A tryptophan on a loop, flanked by methionines from two helices, marks the binding site on the target, the Microcin J25-processing protein McjB C-terminal domain-containing protein. Around this hydrophobic patch runs a rim rich in lysine and arginine.

The target sequence is: MPKGDCYKANGRIVMKKMSASDAKNWILCHGVGILQTDGKPFGHAWVENGSRCIDKSNDQDINLPKKLYYQLGNFPVKGYKIYKYTPEQTGLAMVRNKHWGPWDLKPPR

The starting design, a 65-residue minibinder, is: MSSLEKIAKELLEYLEKNNLKKYFSREEREKIFDALMEAIIKEKKISDKLIKILMRVFKILLGEE

Structure prediction before any mutation:
Amino acid sequence: MPKGDCYKANGRIVMKKMSASDAKNWILCHGVGILQTDGKPFGHAWVENGSRCIDKSNDQDINLPKKLYYQLGNFPVKGYKIYKYTPEQTGLAMVRNKHWGPWDLKPPR
Amino acid sequence: MSSLEKIAKELLEYLEKNNLKKYFSREEREKIFDALMEAIIKEKKISDKLIKILMRVFKILLGEE
Repeated sequence: MPKGDCYKANGRIVMKKMSASDAKNWILCHGVGILQTDGKPFGHAWVENGSRCIDKSNDQDINLPKKLYYQLGNFPVKGYKIYKYTPEQTGLAMVRNKHWGPWDLKPPR
Repeated sequence: MSSLEKIAKELLEYLEKNNLKKYFSREEREKIFDALMEAIIKEKKISDKLIKILMRVFKILLGEE
């Protein structure tokens, strides 16, 4: 998948759970982390399912405990809120905005 | 009315009258979902009425078997 695809890749996962029996356990997150390569903040999207984080950006198959995922991405960054969306909220935001995100997050880059 | 609105209304009527799961696999239903997403991205204006139709279509289309 092309660079910067985290919003589409992870948004699609969550939106597709709209009618699942476990829909309440699926949350799309938009937030700011710190890149290990340059130490600079960046906007990102990922999925939470219960106590786990899932991230399919850049064809990755990440599925990790939430604590570990947050440590690896340096989430949260002071001064930046993590915005969370249910599957239904994800669908509404996608349709209203006509793009996969970010919607409320104003990322540094 | 836009062509997307017409298509969405016709699809919703079809889905409400038919057992989609009998005729389309989850994979096929997800391909229909992806096609709708691309059409939404290209649409100039999405009215509140169209949003309601689309959300109902998605709930049926993405339903579990």

In the starting complex, the binder's second helix lays Phe33, Met37, Ile40 and Ile41 across a target surface that includes Met15, Met94, Val95 and the tryptophan, Trp100. Its third helix brings Met55 and Phe58 against the target's Met18. All structures and outcomes described here are computed predictions, unverified by measurement. Each design is made from the current lead, initially the starting design, and compared with it.

The replacement K44P, in the loop between the binder's second and third helices, appears neutral for predicted binding. Lys44 forms a hydrogen bond to the target's Lys98 through its backbone, and proline preserves it, which suggests that the side chain matters little. The lead is unchanged.

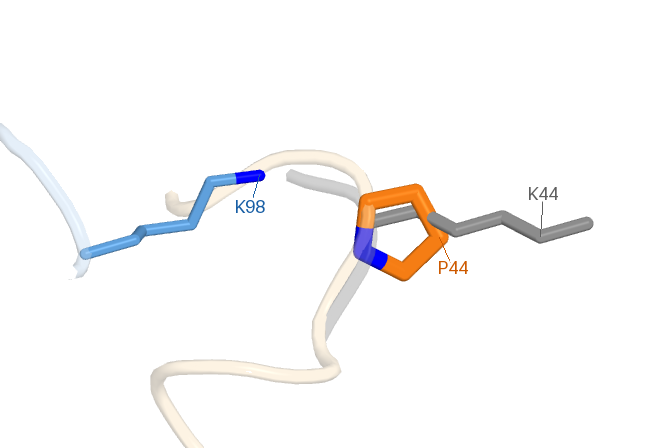
K44P beside the target's Lys98, with the old side chain in gray, the new one in orange and the target in blue. Only one of the repeated predictions is pictured each time, with dashes for its possible hydrogen bonds; the text goes by what most predictions agree on, which may be fewer bonds.

A design combining F33M, D34P, I46T and E64Q is predicted to be a far weaker binder. In the lead, Phe33 rests on the target's Met15 and Lys16, Asp34 pairs with its Arg12, Ile46 meets its Val95 and Lys98, and Glu64 hydrogen-bonds to its Ser21. The variant cannot be placed reliably on the target and is dropped. Proline may disrupt the second helix, although no single replacement can be blamed.

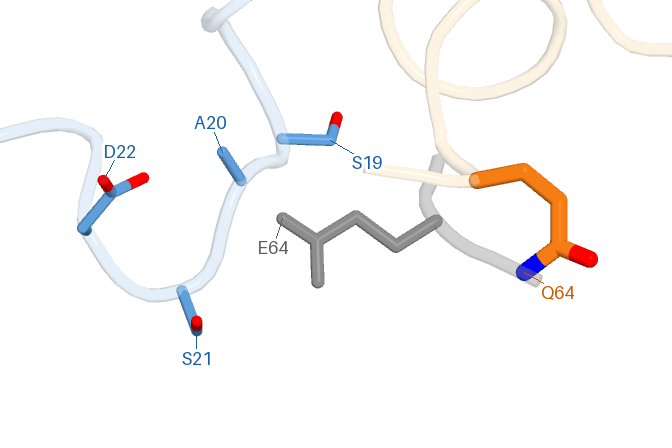
E64Q near the target's Ser19, Ala20, Ser21 and Asp22.

Next comes F24L, and predicted affinity improves. Neither phenylalanine nor leucine at this binder loop position touches the target consistently, and elsewhere the binder's Glu64 loses its hydrogen bonds and packing with the target's Ser21. The contacts do not explain the gain. This design becomes the current lead.

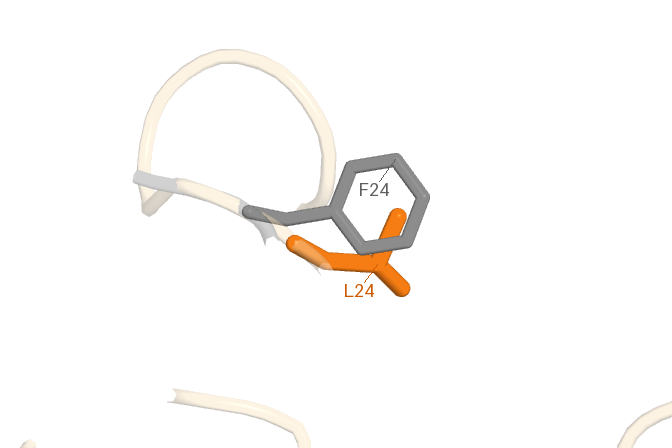
F24L, with no target residue close enough to be drawn.

Modelled binding after D34E, E43W, K45E and K59R is much weaker. Yet Glu34 keeps the salt bridge to the target's Arg12 and adds one to its Lys16, Trp43 retains the backbone bond to its Lys98, and position 45 still only grazes that lysine. Arg59 reproduces the contacts of Lys59 with the target's Met18, Ser19 and Glu88. The loss has no evident source in these contacts, and the design is set aside.

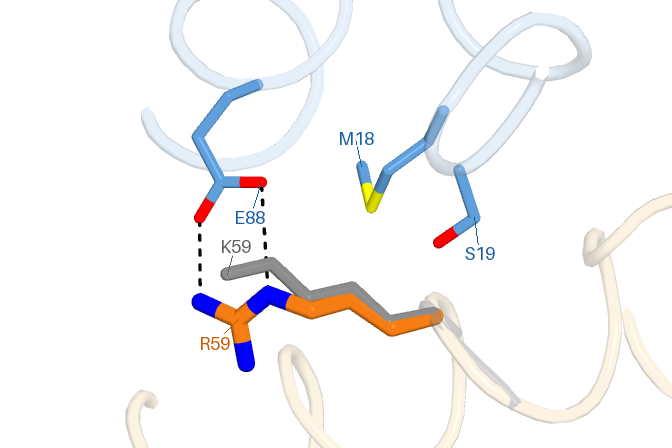
K59R with the target's Met18, Ser19 and Glu88.

With K44D, the binder is expected to hold the target about as firmly as before. The backbone hydrogen bond to the target's Lys98 survives the charge reversal. Since lysine, proline and aspartate perform alike, position 44 probably contributes through its main chain. The lead keeps Lys44.

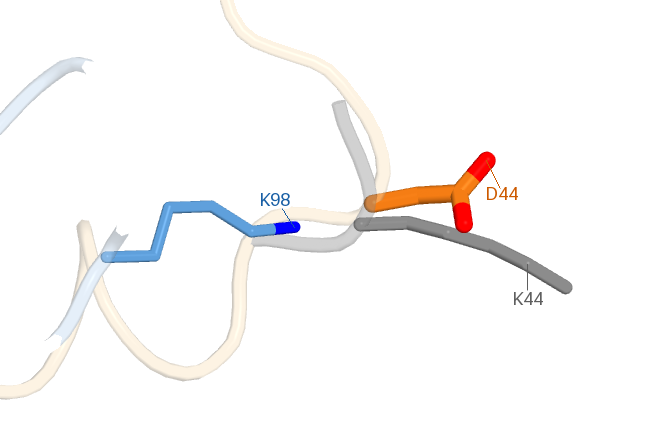
K44D beside the target's Lys98.

Together, D34E, I40E, I51M and L62R appear to compromise predicted binding severely. No dependable binding mode emerges, and the lead stands. Its Asp34 pairs with the target's Arg12, Ile40 and Ile51 cover the target's Val95, and Leu62 lies along the target's Lys16. Placing a carboxylate against valine, or an arginine beside lysine, could be costly, but the effects cannot be separated.

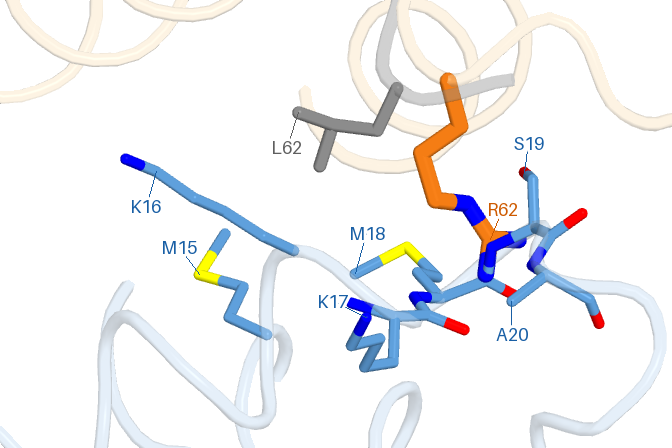
L62R, laid onto the earlier design's pose, with the target's stretch from Met15 to Ala20.

The design carrying R26Q, I40K, I41W and I46F is computed to be a much weaker binder and is not kept. Phe46 still reaches the target's Val95 and Lys98, but Lys40 gives up contact with those residues, Trp41 leaves the target's Met94, and Gln26 loses a marginal touch on its Lys16. Elsewhere, the binder's Leu54 gains Val95 while its Phe58 loses the target's Met18. Lost isoleucine packing at positions 40 and 41 is a plausible, though unisolated, cause.

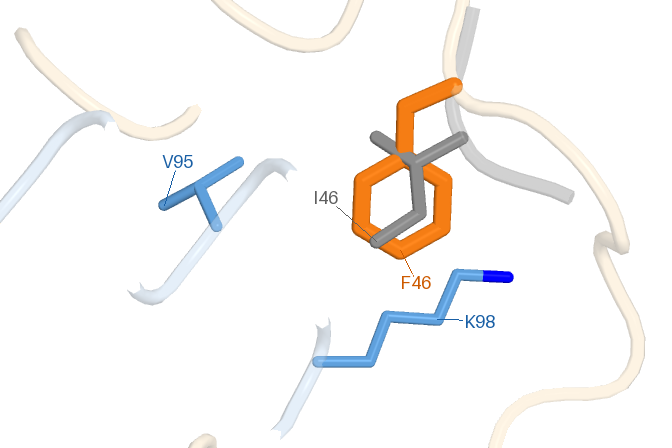
I46F against the target's Val95 and Lys98.

For E43D, predicted affinity falls sharply. Both acids make the same backbone hydrogen bond from the binder's loop to the target's Lys98, so the contacts leave the result unexplained. The shorter side chain may favor a different loop conformation. Glu43 is retained, and the case shows that a backbone contact does not guarantee a freely replaceable side chain.

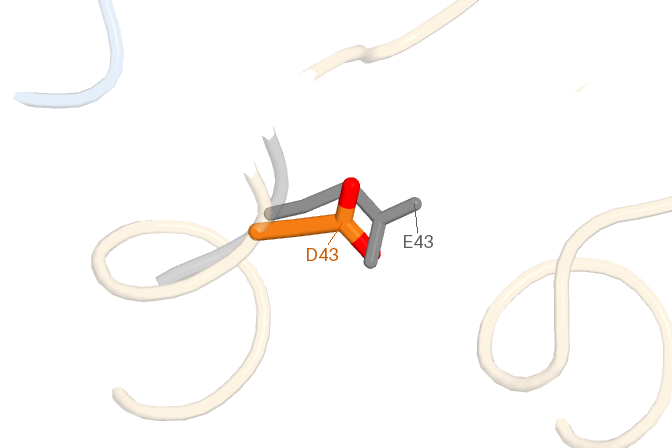
E43D, with no target residue near enough to appear.

Computed binding after E30L, in the second helix, is about the same. Leucine continues to lie against the target's Lys16 but cannot form the glutamate's salt bridge. Packing also shifts, with the binder's Phe33 gaining the target's Trp100 and its Ile41 losing the target's Met94, among other changes. The salt bridge seems dispensable or compensated, and Glu30 stays in the lead.

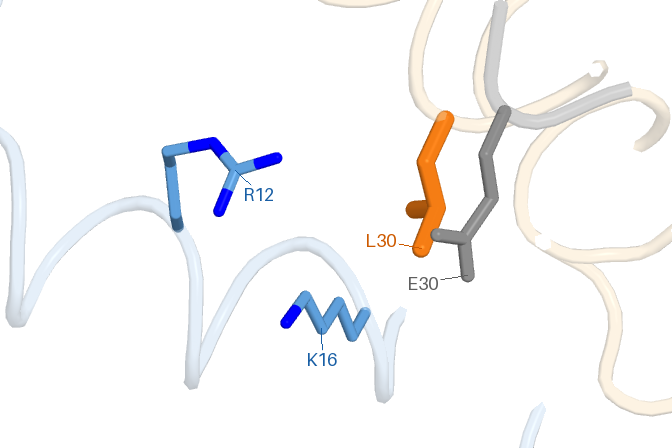
E30L with the target's Arg12 and Lys16.

With I41D, I51G, M55E and E64W, the binder is predicted to hold the target far less firmly. In the lead, Ile41 covers the target's Met94, Ile51 its Val95, Met55 its Met18, Gly91 and Leu92, and Glu64 its Ala20. The variant finds no convincing placement and is discarded. Exchanging so much hydrophobic surface for acids and glycine probably leaves the nonpolar patch without a suitable partner.

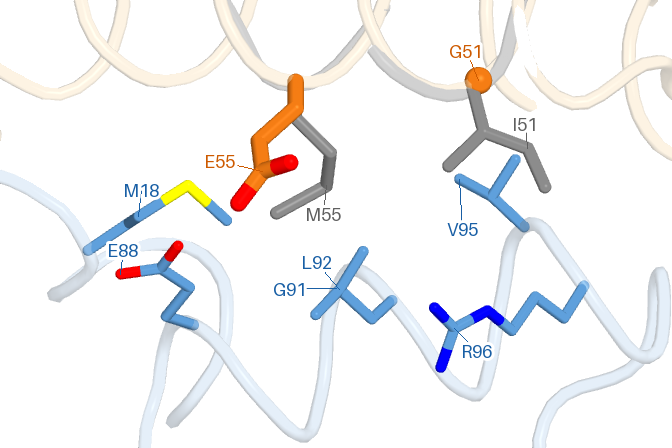
M55E and I51G, laid onto the earlier design's pose, with the target's Met18, Glu88, Gly91, Leu92, Val95 and Arg96.

The combination of R26T, E30Q, M55D and E64Y appears to weaken modelled binding greatly. Its position on the target is uncertain, and it is not carried forward. Arg26 and Glu30 had faced the target's Lys16, and Glu64 its Ala20. Aspartate at 55 would put a charge where methionine meets the target's Met18 and Leu92, near its acidic Glu88. Both designs with an acid here fare poorly, though each includes other replacements.

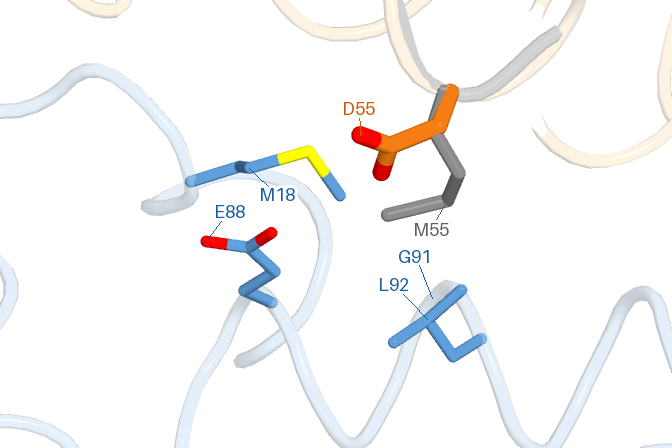
M55D, laid onto the earlier design's pose, with the target's Met18, Glu88, Gly91 and Leu92.

As a variant of the current lead, F33Y is predicted to be a far weaker binder. Either ring sits against the target's Met15 and Lys16, so the contacts alone show no reason. Tyrosine adds only a hydroxyl, which may be crowded or stripped of water without finding a hydrogen-bond partner. Phe33 remains.

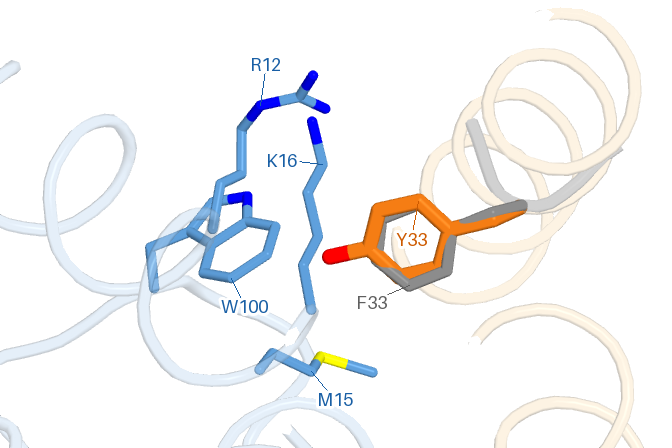
F33Y among the target's Arg12, Met15, Lys16 and Trp100.

Under E64P, near the binder's C terminus, computed affinity is maintained. Glu64 touches the target's Ala20 but lies close to the like charge of its Asp22, whereas proline merely brushes its Ser19. Lost packing and relieved repulsion may cancel, or both may be minor. The lead is unchanged.

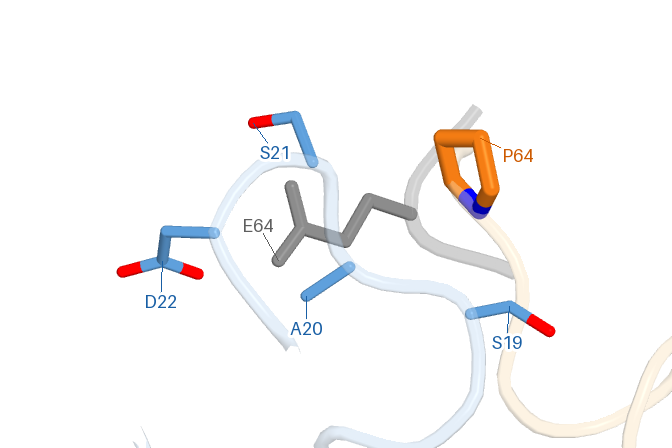
E64P near the target's Ser19, Ala20, Ser21 and Asp22.

Predicted binding after I41G is much weaker. Isoleucine rests on the target's Met94, while glycine keeps only a glancing contact with its Lys98. Nearby packing rearranges, and the binder's Met37 loses the target's Met15. Glycine both removes hydrophobic surface and tends to destabilize helices, and either effect could contribute. Ile41 is kept.

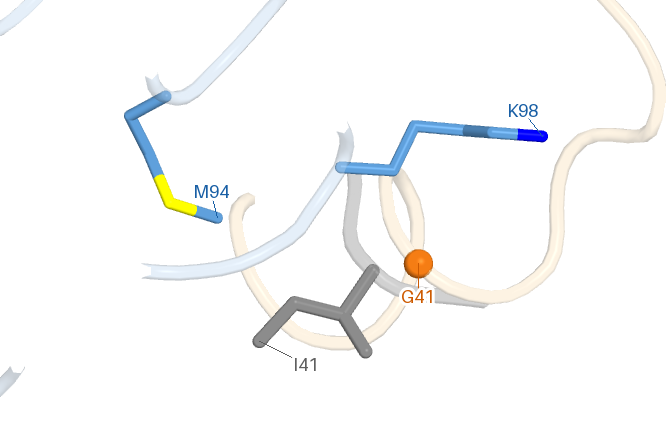
I41G with the target's Met94 and Lys98.

With L62V, at the end of the third helix, the binder is expected to hold the target more firmly. Valine lies against the target's Lys16 just as leucine does, while the binder's Glu30 stops packing against that lysine and its Phe58 leaves the target's Met18. A smaller side chain may fit this edge more comfortably, but no new contact accounts for the gain. This design becomes the current lead.

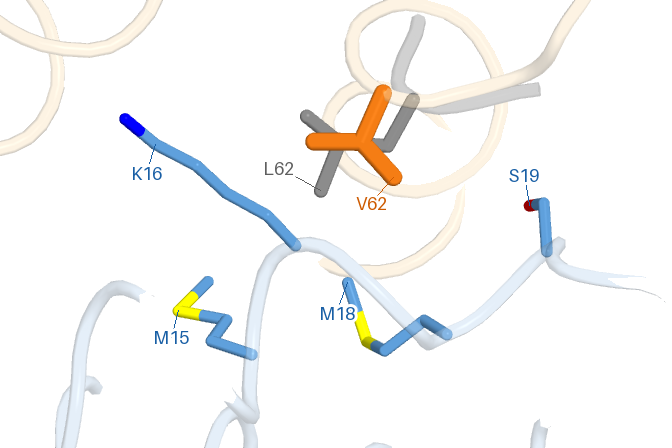
L62V beside the target's Met15, Lys16, Met18 and Ser19.

Made together, K45E, I51V, F58I and G63Q appear to boost predicted binding. In the third helix, Val51 preserves contact with the target's Val95 and Arg96, and Ile58 reaches its Met18 as well as Met15. Positions 45 and 63 remain peripheral. Elsewhere, the binder's Glu38, Ile40 and Leu54 gain, respectively, a salt bridge to the target's Lys8 and packing against its Met94 and Val95. Smaller side chains may let both helices seat more closely, though the credit belongs to the set. All four replacements enter the lead.

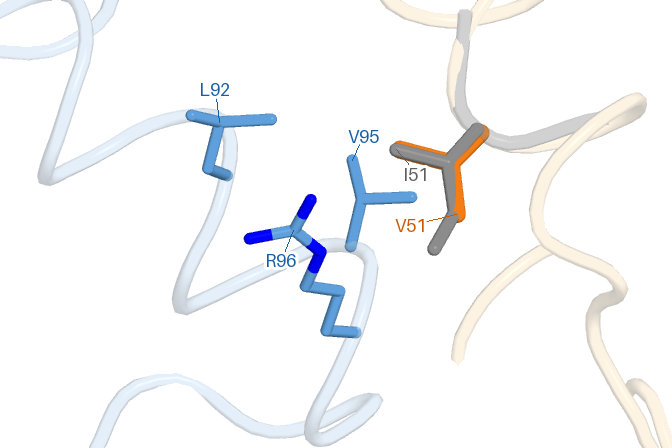
I51V with the target's Leu92, Val95 and Arg96.

The E13N design is modelled as an about equally effective binder. Position 13 lies in the binder's first helix, where neither residue engages the target steadily. A salt bridge between the binder's Glu30 and the target's Arg12 disappears without evident cost. The replacement is not adopted.

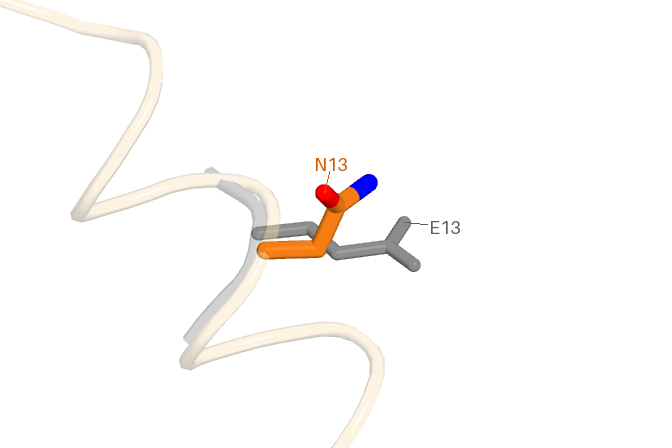
E13N, with no target residue within drawing distance.

For K9V, also in the first helix, predicted affinity is essentially unchanged. Neither lysine nor valine makes lasting contact with the target, which probably explains why removing the charge matters so little. The lead keeps Lys9.

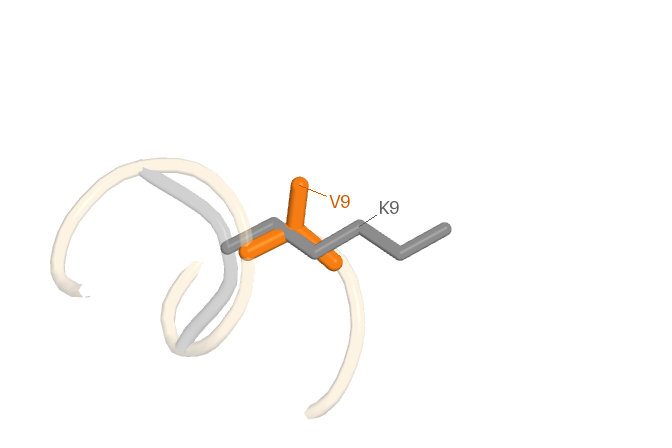
K9V, with no target residue close enough to be shown.

The best design overall carries F24L, K45E, I51V, F58I, L62V and G63Q. It is predicted to bind far better than the starting design, and its interface is modelled with confidence.

Its sequence is: MSSLEKIAKELLEYLEKNNLKKYLSREEREKIFDALMEAIIKEKEISDKLVKILMRVIKILVQEE

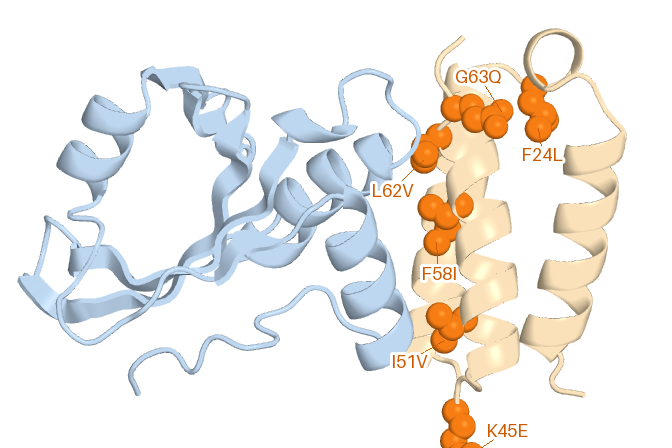
The whole final complex, with the target in pale blue, the binder in pale orange and side chains that differ from the start as orange spheres.

The predictions favor a binder that covers the target's Met15, Met18, Met94, Val95 and Trp100 with a continuous hydrophobic face. The second helix supplies Phe33, Met37, Ile40 and Ile41, with single replacements supporting phenylalanine over tyrosine at 33 and isoleucine over glycine at 41. The third supplies Leu54 and Met55, along with compact branched side chains at 51, 58 and 62, of which only Val62 is tested alone. Around this face, binder acids at 30, 34 and 38 meet the target's Lys8, Arg12 and Lys16, and the binder's Lys59 pairs with the target's Glu88. The backbone at binder positions 43 and 44 holds the target's Lys98. Glutamate is preferred at 43 and leucine at 24, for reasons the contacts do not reveal.

Binder positions 9, 13, 30, 44 and 64 tolerate the single replacements tried. The predictions disfavor tyrosine at 33, glycine at 41 and aspartate at 43. On the weaker evidence of combined replacements, they also argue against proline within the second helix and against charged side chains at 40, 41 or 55.